User: The target is the archaeal DNA-directed RNA polymerase subunit Rpo4: MIGKKILDVKEVTLAEVKEILEMPSDIEMGFEQAKTLDYTKKMAKLSKEKSEELISELMSEIAKLNRAKAVKIADILPRKKEEIDQIFSKETYSLTEDEVNKIIEIVEKYRKA

The starting design is a 75-residue minibinder: QFKLVKMEMSEKEAKKVRKKMRKILKKIEKSKDLSESELDQLLLFAAAFVAIKNDKGGYEVYIPAALLPALLNNQ

The predicted pose of the binder on its target:
């Protein structure tokens, strides 16, 4: 039995999708990807490197954050509690005021850089 | 939200995956059960395919994780 080998599975930021779609590719979809690339170009707010730095810091400082939530935060760059609450709206837990304030503080650092 | 699988495969397998991806995108585009907004979002996520030749004569391929079952059922 011949099988394909999985090397990695992860949630990725819009910035990473943009970089992946911009790689020189020997086998590509061509114009079918144009909408996706255009969307990532318009909507990614940080470079891939800065997005991953933000994700790492968020997960280091707020124990409740998994990668999926950190990636959403990096793509959205929320400014206030209401935007953060929306990201967590389907969860059975809520963030404390201190956790929300920490997220805003960390996000603002990366937005201004 | 994008979740991607990175895989290693042969050139022949990568070309088959690309062909299956195109068929899936065409089926999604023709769907009558989705709103125009839902269709646009689904096509947006489904189009993330890249295959890059590695130094072993094979390919490293990125595909949306949601499509992995459909891509494997024709092995």
């Amino acid at each position: 039995m011949i099988g394909k080998k999985i090397l990695d599975v992860k949630e990725v930021t819009l910035a990473e999708v943009k970089e992946i779609l911009e790689m020189p590719s020997d086998i590509e979809m061509g114009f079918e990807q144009a909408k996706t690339l255009d969307y990532t170009k318009k909507m990614a707010k940080l470079s891939k490197e800065k997005s991953e730095e933000l994700i790492s810091e968020l997960m280091s400082e707020i124990a409740k954050l998994n990668r999926a939530k950190a990636v959403k935060i990096a793509d959205i760059l929320p400014r206030k509690k209401e935007e953060i609450d929306q990201i967590f709206s389907k969860e059975t837990y809520s963030l404390t005021e201190d956790e929300v304030n920490k997220i805003i503080e960390i996000v603002e650092k990366y937005r201004k850089a | 939200q994008f979740k991607l699988v990175k895989m290693e495969m042969s050139e022949k397998e990568a070309k088959k995956v690309r062909k299956k991806m195109r068929k899936i995108l065409k089926k999604i585009e023709k769907s009558k059960d989705l709103s125009e907004s839902e269709l646009d979002q689904l096509l947006l996520f489904a189009a993330a395919f890249v295959a890059i030749k590695n130094d072993k004569g094979g390919y490293e391929v990125y595909i949306p994780a949601a499509l992995l079952p459909a891509l494997l059922n024709n092995q």

How does it sit on the target?

Expert: The structures and all effects on binding are computational predictions, not measurements. The binder's opening stretch, F2 to E8, pairs through backbone hydrogen bonds with target K5 to V12, while binder F2, L4 and V5 cover nonpolar side chains. Binder V50 and Y62 meet the target helix around I20. Binder R18, R22, A51 and Y59 hold the target loop from S25 to M29, and binder L44 rests against target T36 and Y39. This design is the first parent, and a variant takes over that role only by improving on it.

User: Would E29K with L44R give a stronger or weaker binder?

Expert: Neither; predicted binding is comparable, so the parent stays. In the binder's first helix, K29 forms a salt bridge with target E32, where E29 has no steady contact. In its second helix, R44 keeps leucine's backbone hydrogen bond to target T36 and its contact with Y39, but loses the packing against T36.

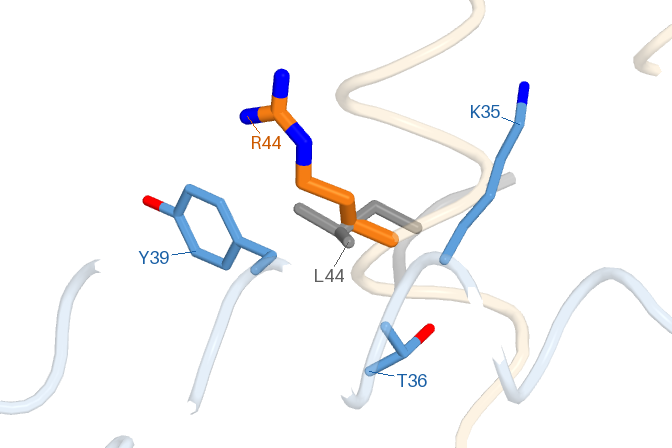
L44R beside target K35, T36 and Y39, with the old side chain gray, the new one orange and target residues blue. Here and below, any dashes link polar atoms that lie close in one sampled model; a bond that most other predictions lack is treated as absent in the text.

User: Would L44R, A47S and L72F together leave binding unaffected?

Expert: No, binding is predicted to rise, and this variant becomes the parent. Binder A47 only grazes the target, whereas S47 settles against target E32 and Q33, its backbone hydrogen-bonding to Q33. Binder R44 still meets target Y39, and F72, like leucine, meets target K4. The closer fit at 47 is a plausible cause, but it is not isolated.

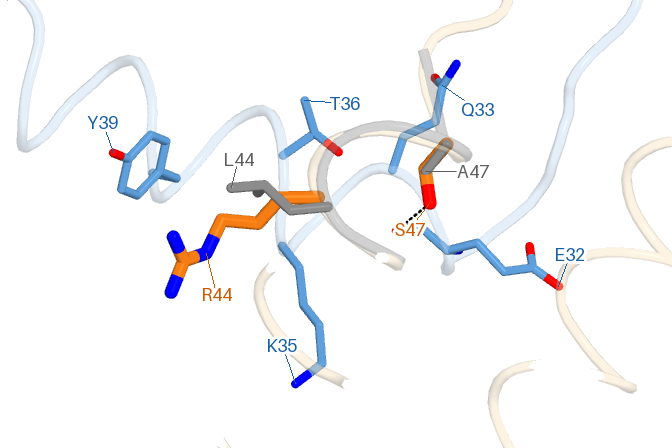
A47S and L44R with target E32, Q33, K35, T36 and Y39.

User: Which way do K3S, V50Y and Y62V shift affinity?

Expert: Sharply downward, by prediction. In the parent, binder K3 lies against target V9 and E11, while V50 and Y62 cover the nonpolar patch around target I20. The variant cannot be placed reliably, so its contacts are unknown. Exchanging small and large side chains may crowd one part of that patch and uncover another.

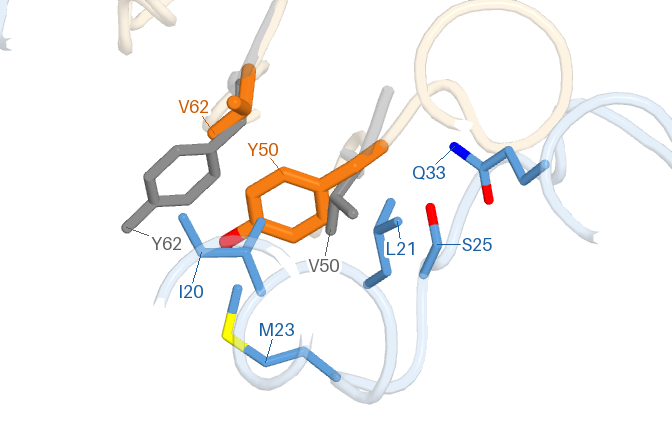
V50Y and Y62V laid onto the parent's pose, with target I20, L21, M23, S25 and Q33.

User: Are E13D, R44Y and G57S harmful or helpful to the complex?

Expert: Very harmful to predicted binding. Binder D13 gains a salt bridge with target K4, and position 57 stays peripheral. However, Y44 loses arginine's hold on target T36 and Y39, and binder F2 slips off target L14 and T36. The ring may fit poorly at 44, though the other replacements could contribute.

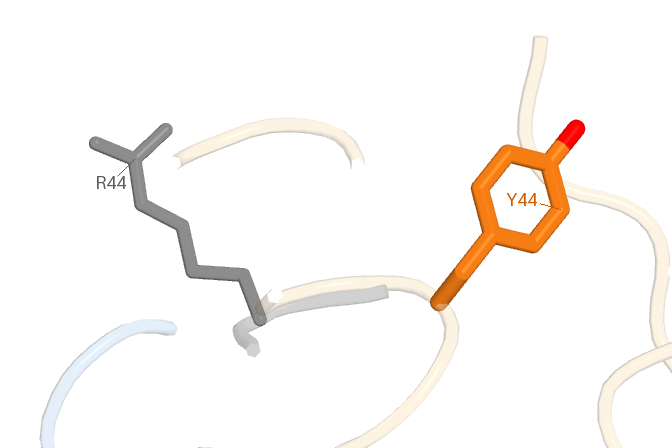
R44Y with the old binder laid onto the new pose and no target residue close enough to draw.

User: Do E8M, R22N and D40W make the binder stick better?

Expert: No, modelled binding worsens. M8 preserves the strand pairing but loses contact with target I2. N22 trades arginine's contacts with target M29 and E32 for a hydrogen bond to Q33, and W40 gives up a salt bridge with target K35. Losing these charge pairs may explain the drop.

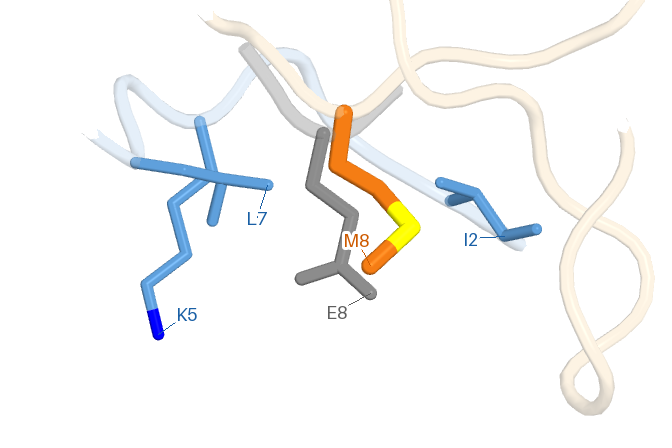
E8M with target I2, K5 and L7.

User: With E29K and L42A, is the binder stronger or weaker?

Expert: Stronger, as predicted, and both replacements carry forward. K29 again turns an idle position into a salt bridge with target E32, and binder S47 gains a hydrogen bond to target T36. Position 42 has no steady target contact before or after. Since the earlier E29K variant is neutral, the salt bridge cannot take sole credit.

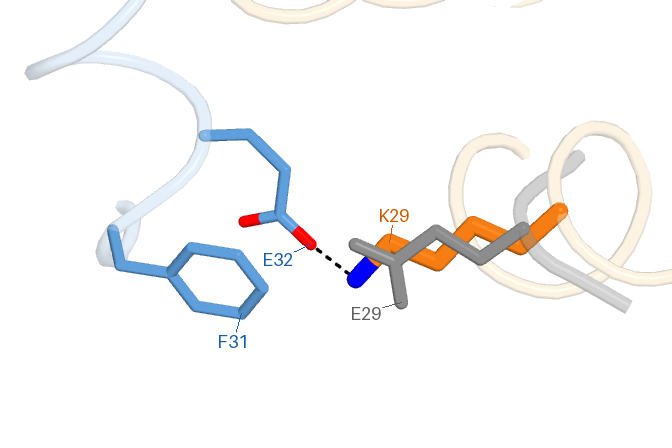
E29K with target F31 and E32.

User: Is it true that D40E with A65E leaves binding unaffected?

Expert: Yes, computed binding is essentially unaffected, and the parent stays. E40 loses aspartate's faint contact with target K35, while E65, in the binder's third helix, just reaches target V9. Both lie at the fringe of this interface.

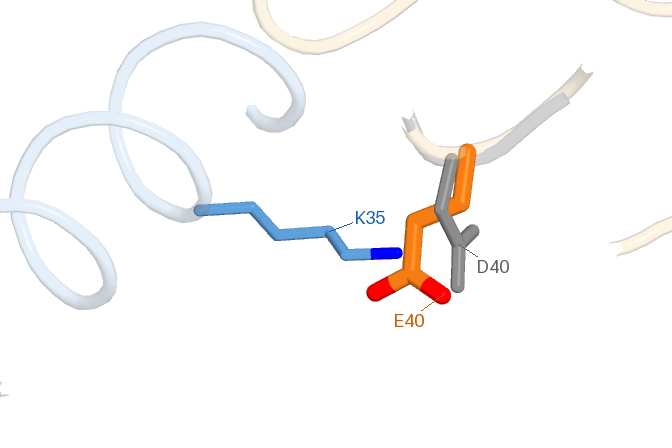
D40E with target K35.

User: In which direction does L4R move affinity?

Expert: Downward; a large drop is expected. Binder L4 sits in the paired strand against target V12. R4 keeps the backbone pairing and adds salt bridges with target D8 and E16, but brings its positive charge near target K10 and the nonpolar V12 and I20. Repulsion and partial burial of that charge probably outweigh the new bridges.

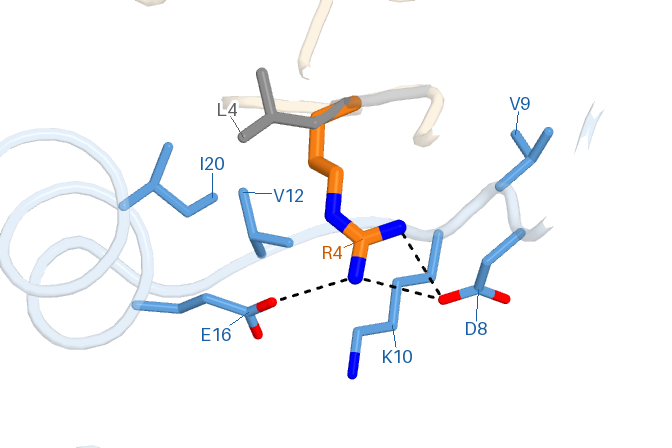
L4R with target D8, V9, K10, V12, E16 and I20.

User: Is A65E alone harmful or helpful?

Expert: Neither; it is predicted to be roughly neutral and is not kept. Alanine has no steady target contact and glutamate only brushes target V9, leaving little to gain or lose.

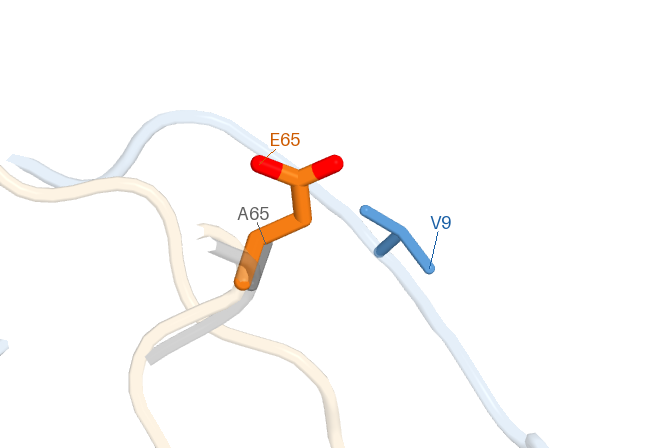
A65E with target V9.

User: Does K12E with R44A make the binder hold on better?

Expert: No, predicted binding is worse. Binder position 12 has no steady target contact either way. A44 keeps the backbone hydrogen bond to target T36 and still meets Y39, but no longer nestles against T36. Binder R18 also loosens from the target loop.

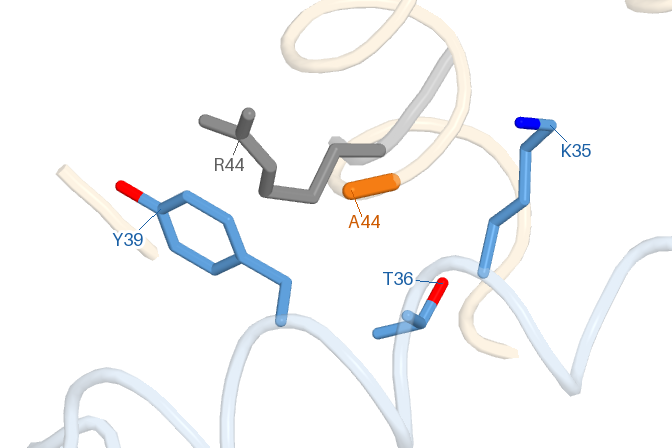
R44A with target K35, T36 and Y39.

User: And is R44A alone stronger or weaker than the parent?

Expert: Weaker in the prediction, so a loss does not require K12E. Packing against target T36 disappears again, as do the hydrogen bonds from binder R18 to target M29 and from the binder's S47 backbone to target Q33. Alanine seems too small to seat this helix well.

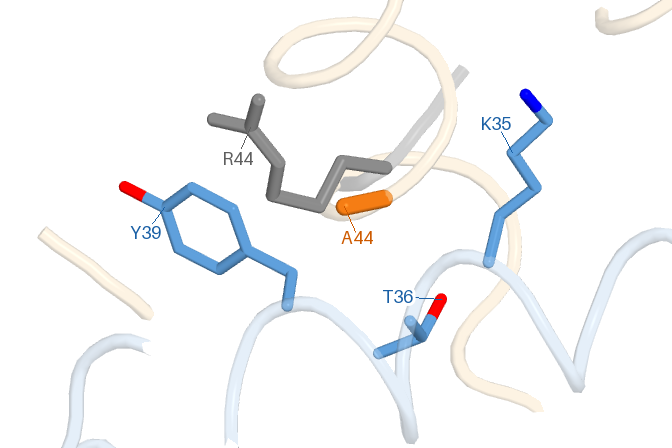
R44A alone, with target K35, T36 and Y39.

User: Would V5G leave binding as it is?

Expert: No, modelled binding falls steeply. Binder V5 fits against target I6 and V9, whereas glycine only skims D8 and V9. Removing the branched side chain likely costs both nonpolar contact and the stiffness that helps a strand pair.

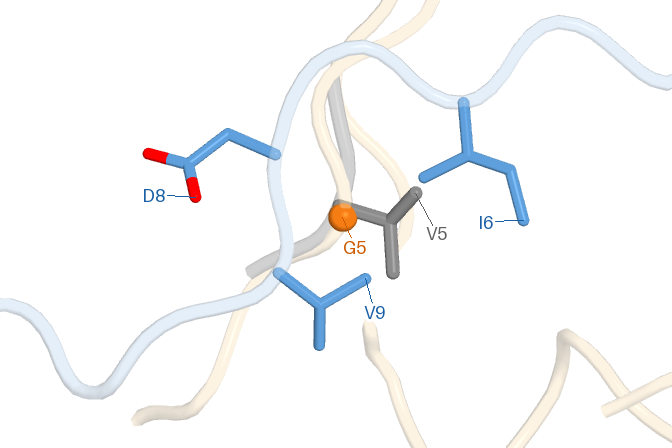
V5G with target I6, D8 and V9.

User: Predict how L43V shifts affinity.

Expert: Upward; affinity is expected to rise, and this is the new parent. In the binder's second helix, L43 hardly reaches target T36, while V43 rests against target E32. Binder L25 and S47 also gain packing against target M29 and Q33, respectively. The shorter side chain may let the helices settle closer to the target.

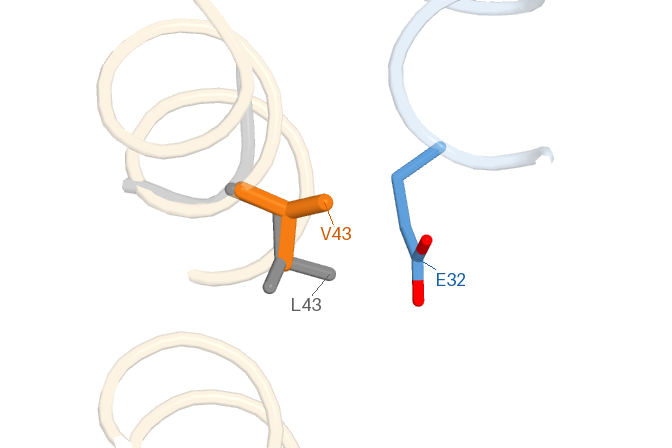
L43V with target E32.

User: Do K3Y, R18I and F72A harm or help the complex?

Expert: Neither; the computed effect is roughly neutral, so the parent stays. Y3 covers target V9, K10 and E11 as lysine does. I18 keeps contact with target I27 but loses hydrogen bonds to the E28 and M29 backbones, and A72 lets go of target K4. Those contacts are either dispensable or offset by gains elsewhere.

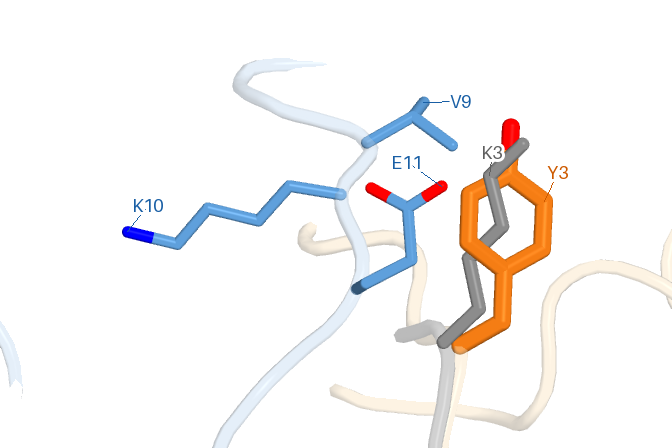
K3Y with target V9, K10 and E11.

User: Does K15N make the binder stick better?

Expert: No, predicted binding stays about level, and the parent is unchanged. Lysine and asparagine both merely graze target I27 from the binder's first helix, so this side chain seems to contribute little.

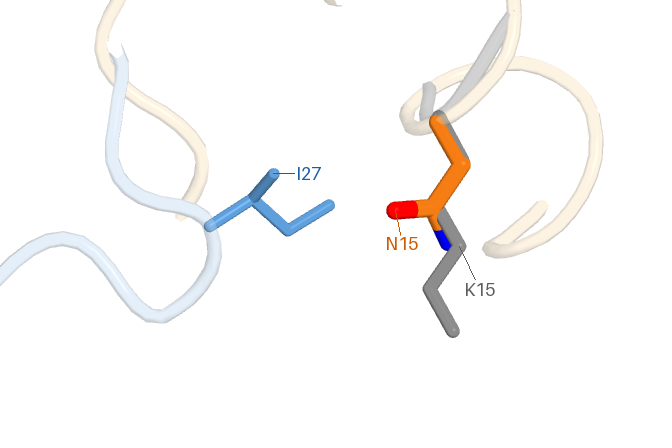
K15N with target I27.

User: Would you call a variant with Q1S, E13M and R22L stronger or weaker?

Expert: Weaker, by prediction. At the binder's tip, S1 loses glutamine's hydrogen bond to the target A68 backbone, and M13 loses contact with target K4. L22 still touches target M29 but cannot hydrogen-bond to its backbone or form the salt bridge with E32. Any of these losses could matter.

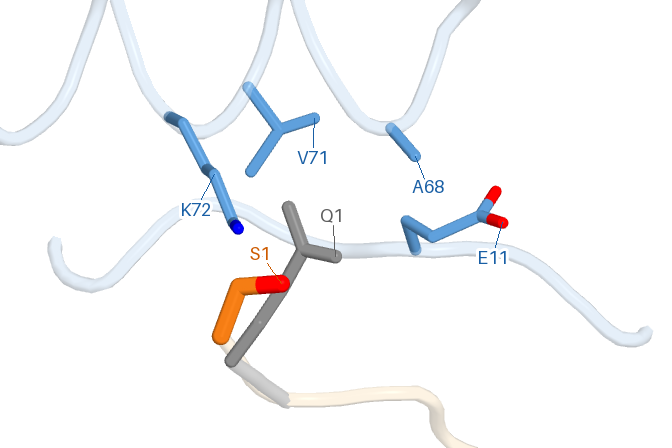
Q1S with target E11, A68, V71 and K72.

User: Is binding unaffected by R44L, which restores the starting residue?

Expert: Yes, modelled binding is essentially the same, and R44 stays. Both side chains lie against target T36 and Y39, with the backbone hydrogen bond to T36 intact. This suggests that the site needs aliphatic bulk, which arginine's stem also supplies, more than it needs charge.

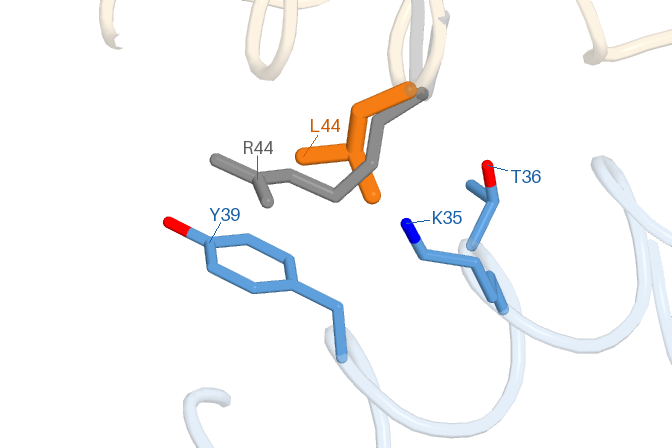
R44L with target K35, T36 and Y39.

User: Which way does Y59L move affinity?

Expert: Downward, with a large predicted loss. From the binder's third strand, Y59 lies against target D26 and I27, which leucine scarcely reaches. Binder R18 also loses its hold on target M29. The broad ring probably acts as a shelf for this loop.

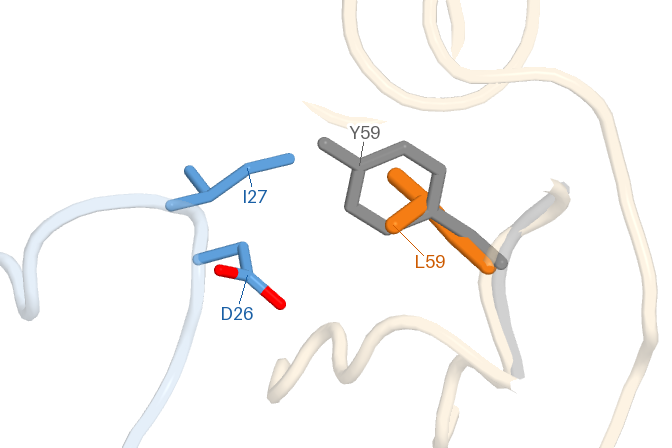
Y59L with target D26 and I27.

User: Is A48V harmful or helpful?

Expert: Helpful to predicted binding, and it is kept. In the loop after the binder's second helix, alanine lightly touches target L21 and Q33, and valine adds only a faint contact with V17. It may fill a nonpolar gap, but the contacts do not clearly explain the gain.

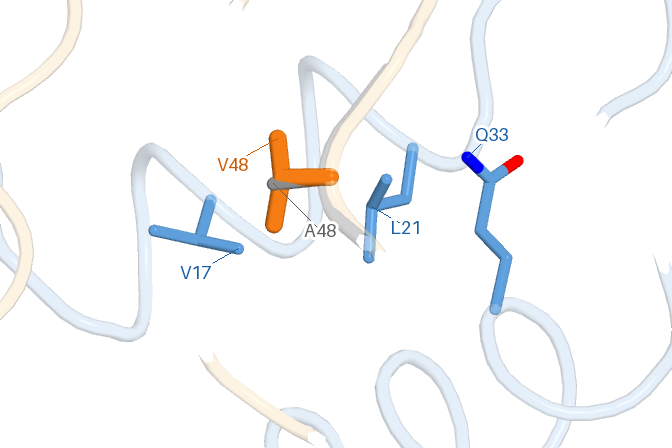
A48V with target V17, L21 and Q33.

User: Which design is best overall?

Expert: The one carrying E29K, L42A, L43V, L44R, A47S, A48V and L72F. Its interface is modelled with confidence, and its predicted binding is far better than the starting design's.

Its sequence is: QFKLVKMEMSEKEAKKVRKKMRKILKKIKKSKDLSESELDQAVRFASVFVAIKNDKGGYEVYIPAALLPALFNNQ

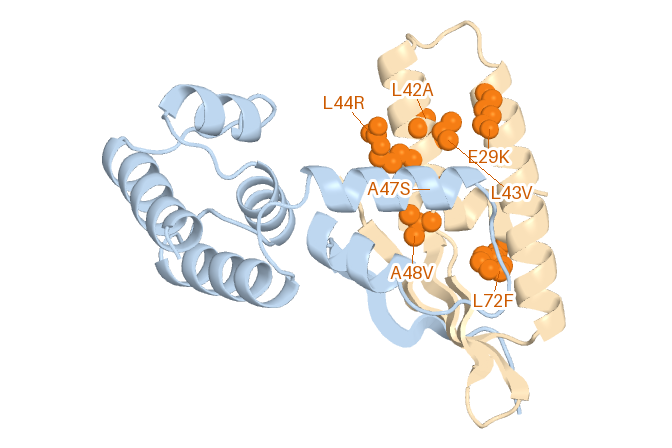
The whole final complex, with the target pale blue, the binder pale orange and side chains that differ from the start as orange spheres.

User: What does this target want from a binder?

Expert: The predictions favor a strand paired with target K5 to V12, carrying nonpolar side chains like binder L4 and V5, and a broad ring like binder Y59 against target D26 and I27. Arginine at 4, glycine at 5 and leucine at 59 each cause a large predicted loss on their own. Binder V50 and Y62 are worth keeping over the patch around target I20, although they are only changed in combination.

Along the target helix from E32 to Y39, the predictions favor leucine or arginine at binder 44, with valines nearby at 43 and 48. They also lean toward binder R22 and K29 as positive partners for target E32, and a small polar S47 beside target Q33 and T36, though that evidence comes from combined replacements. Avoid alanine at binder 44, and probably tyrosine too. The replacements at fringe binder positions 15 and 65 change little, and a new salt bridge does not by itself ensure better predicted binding.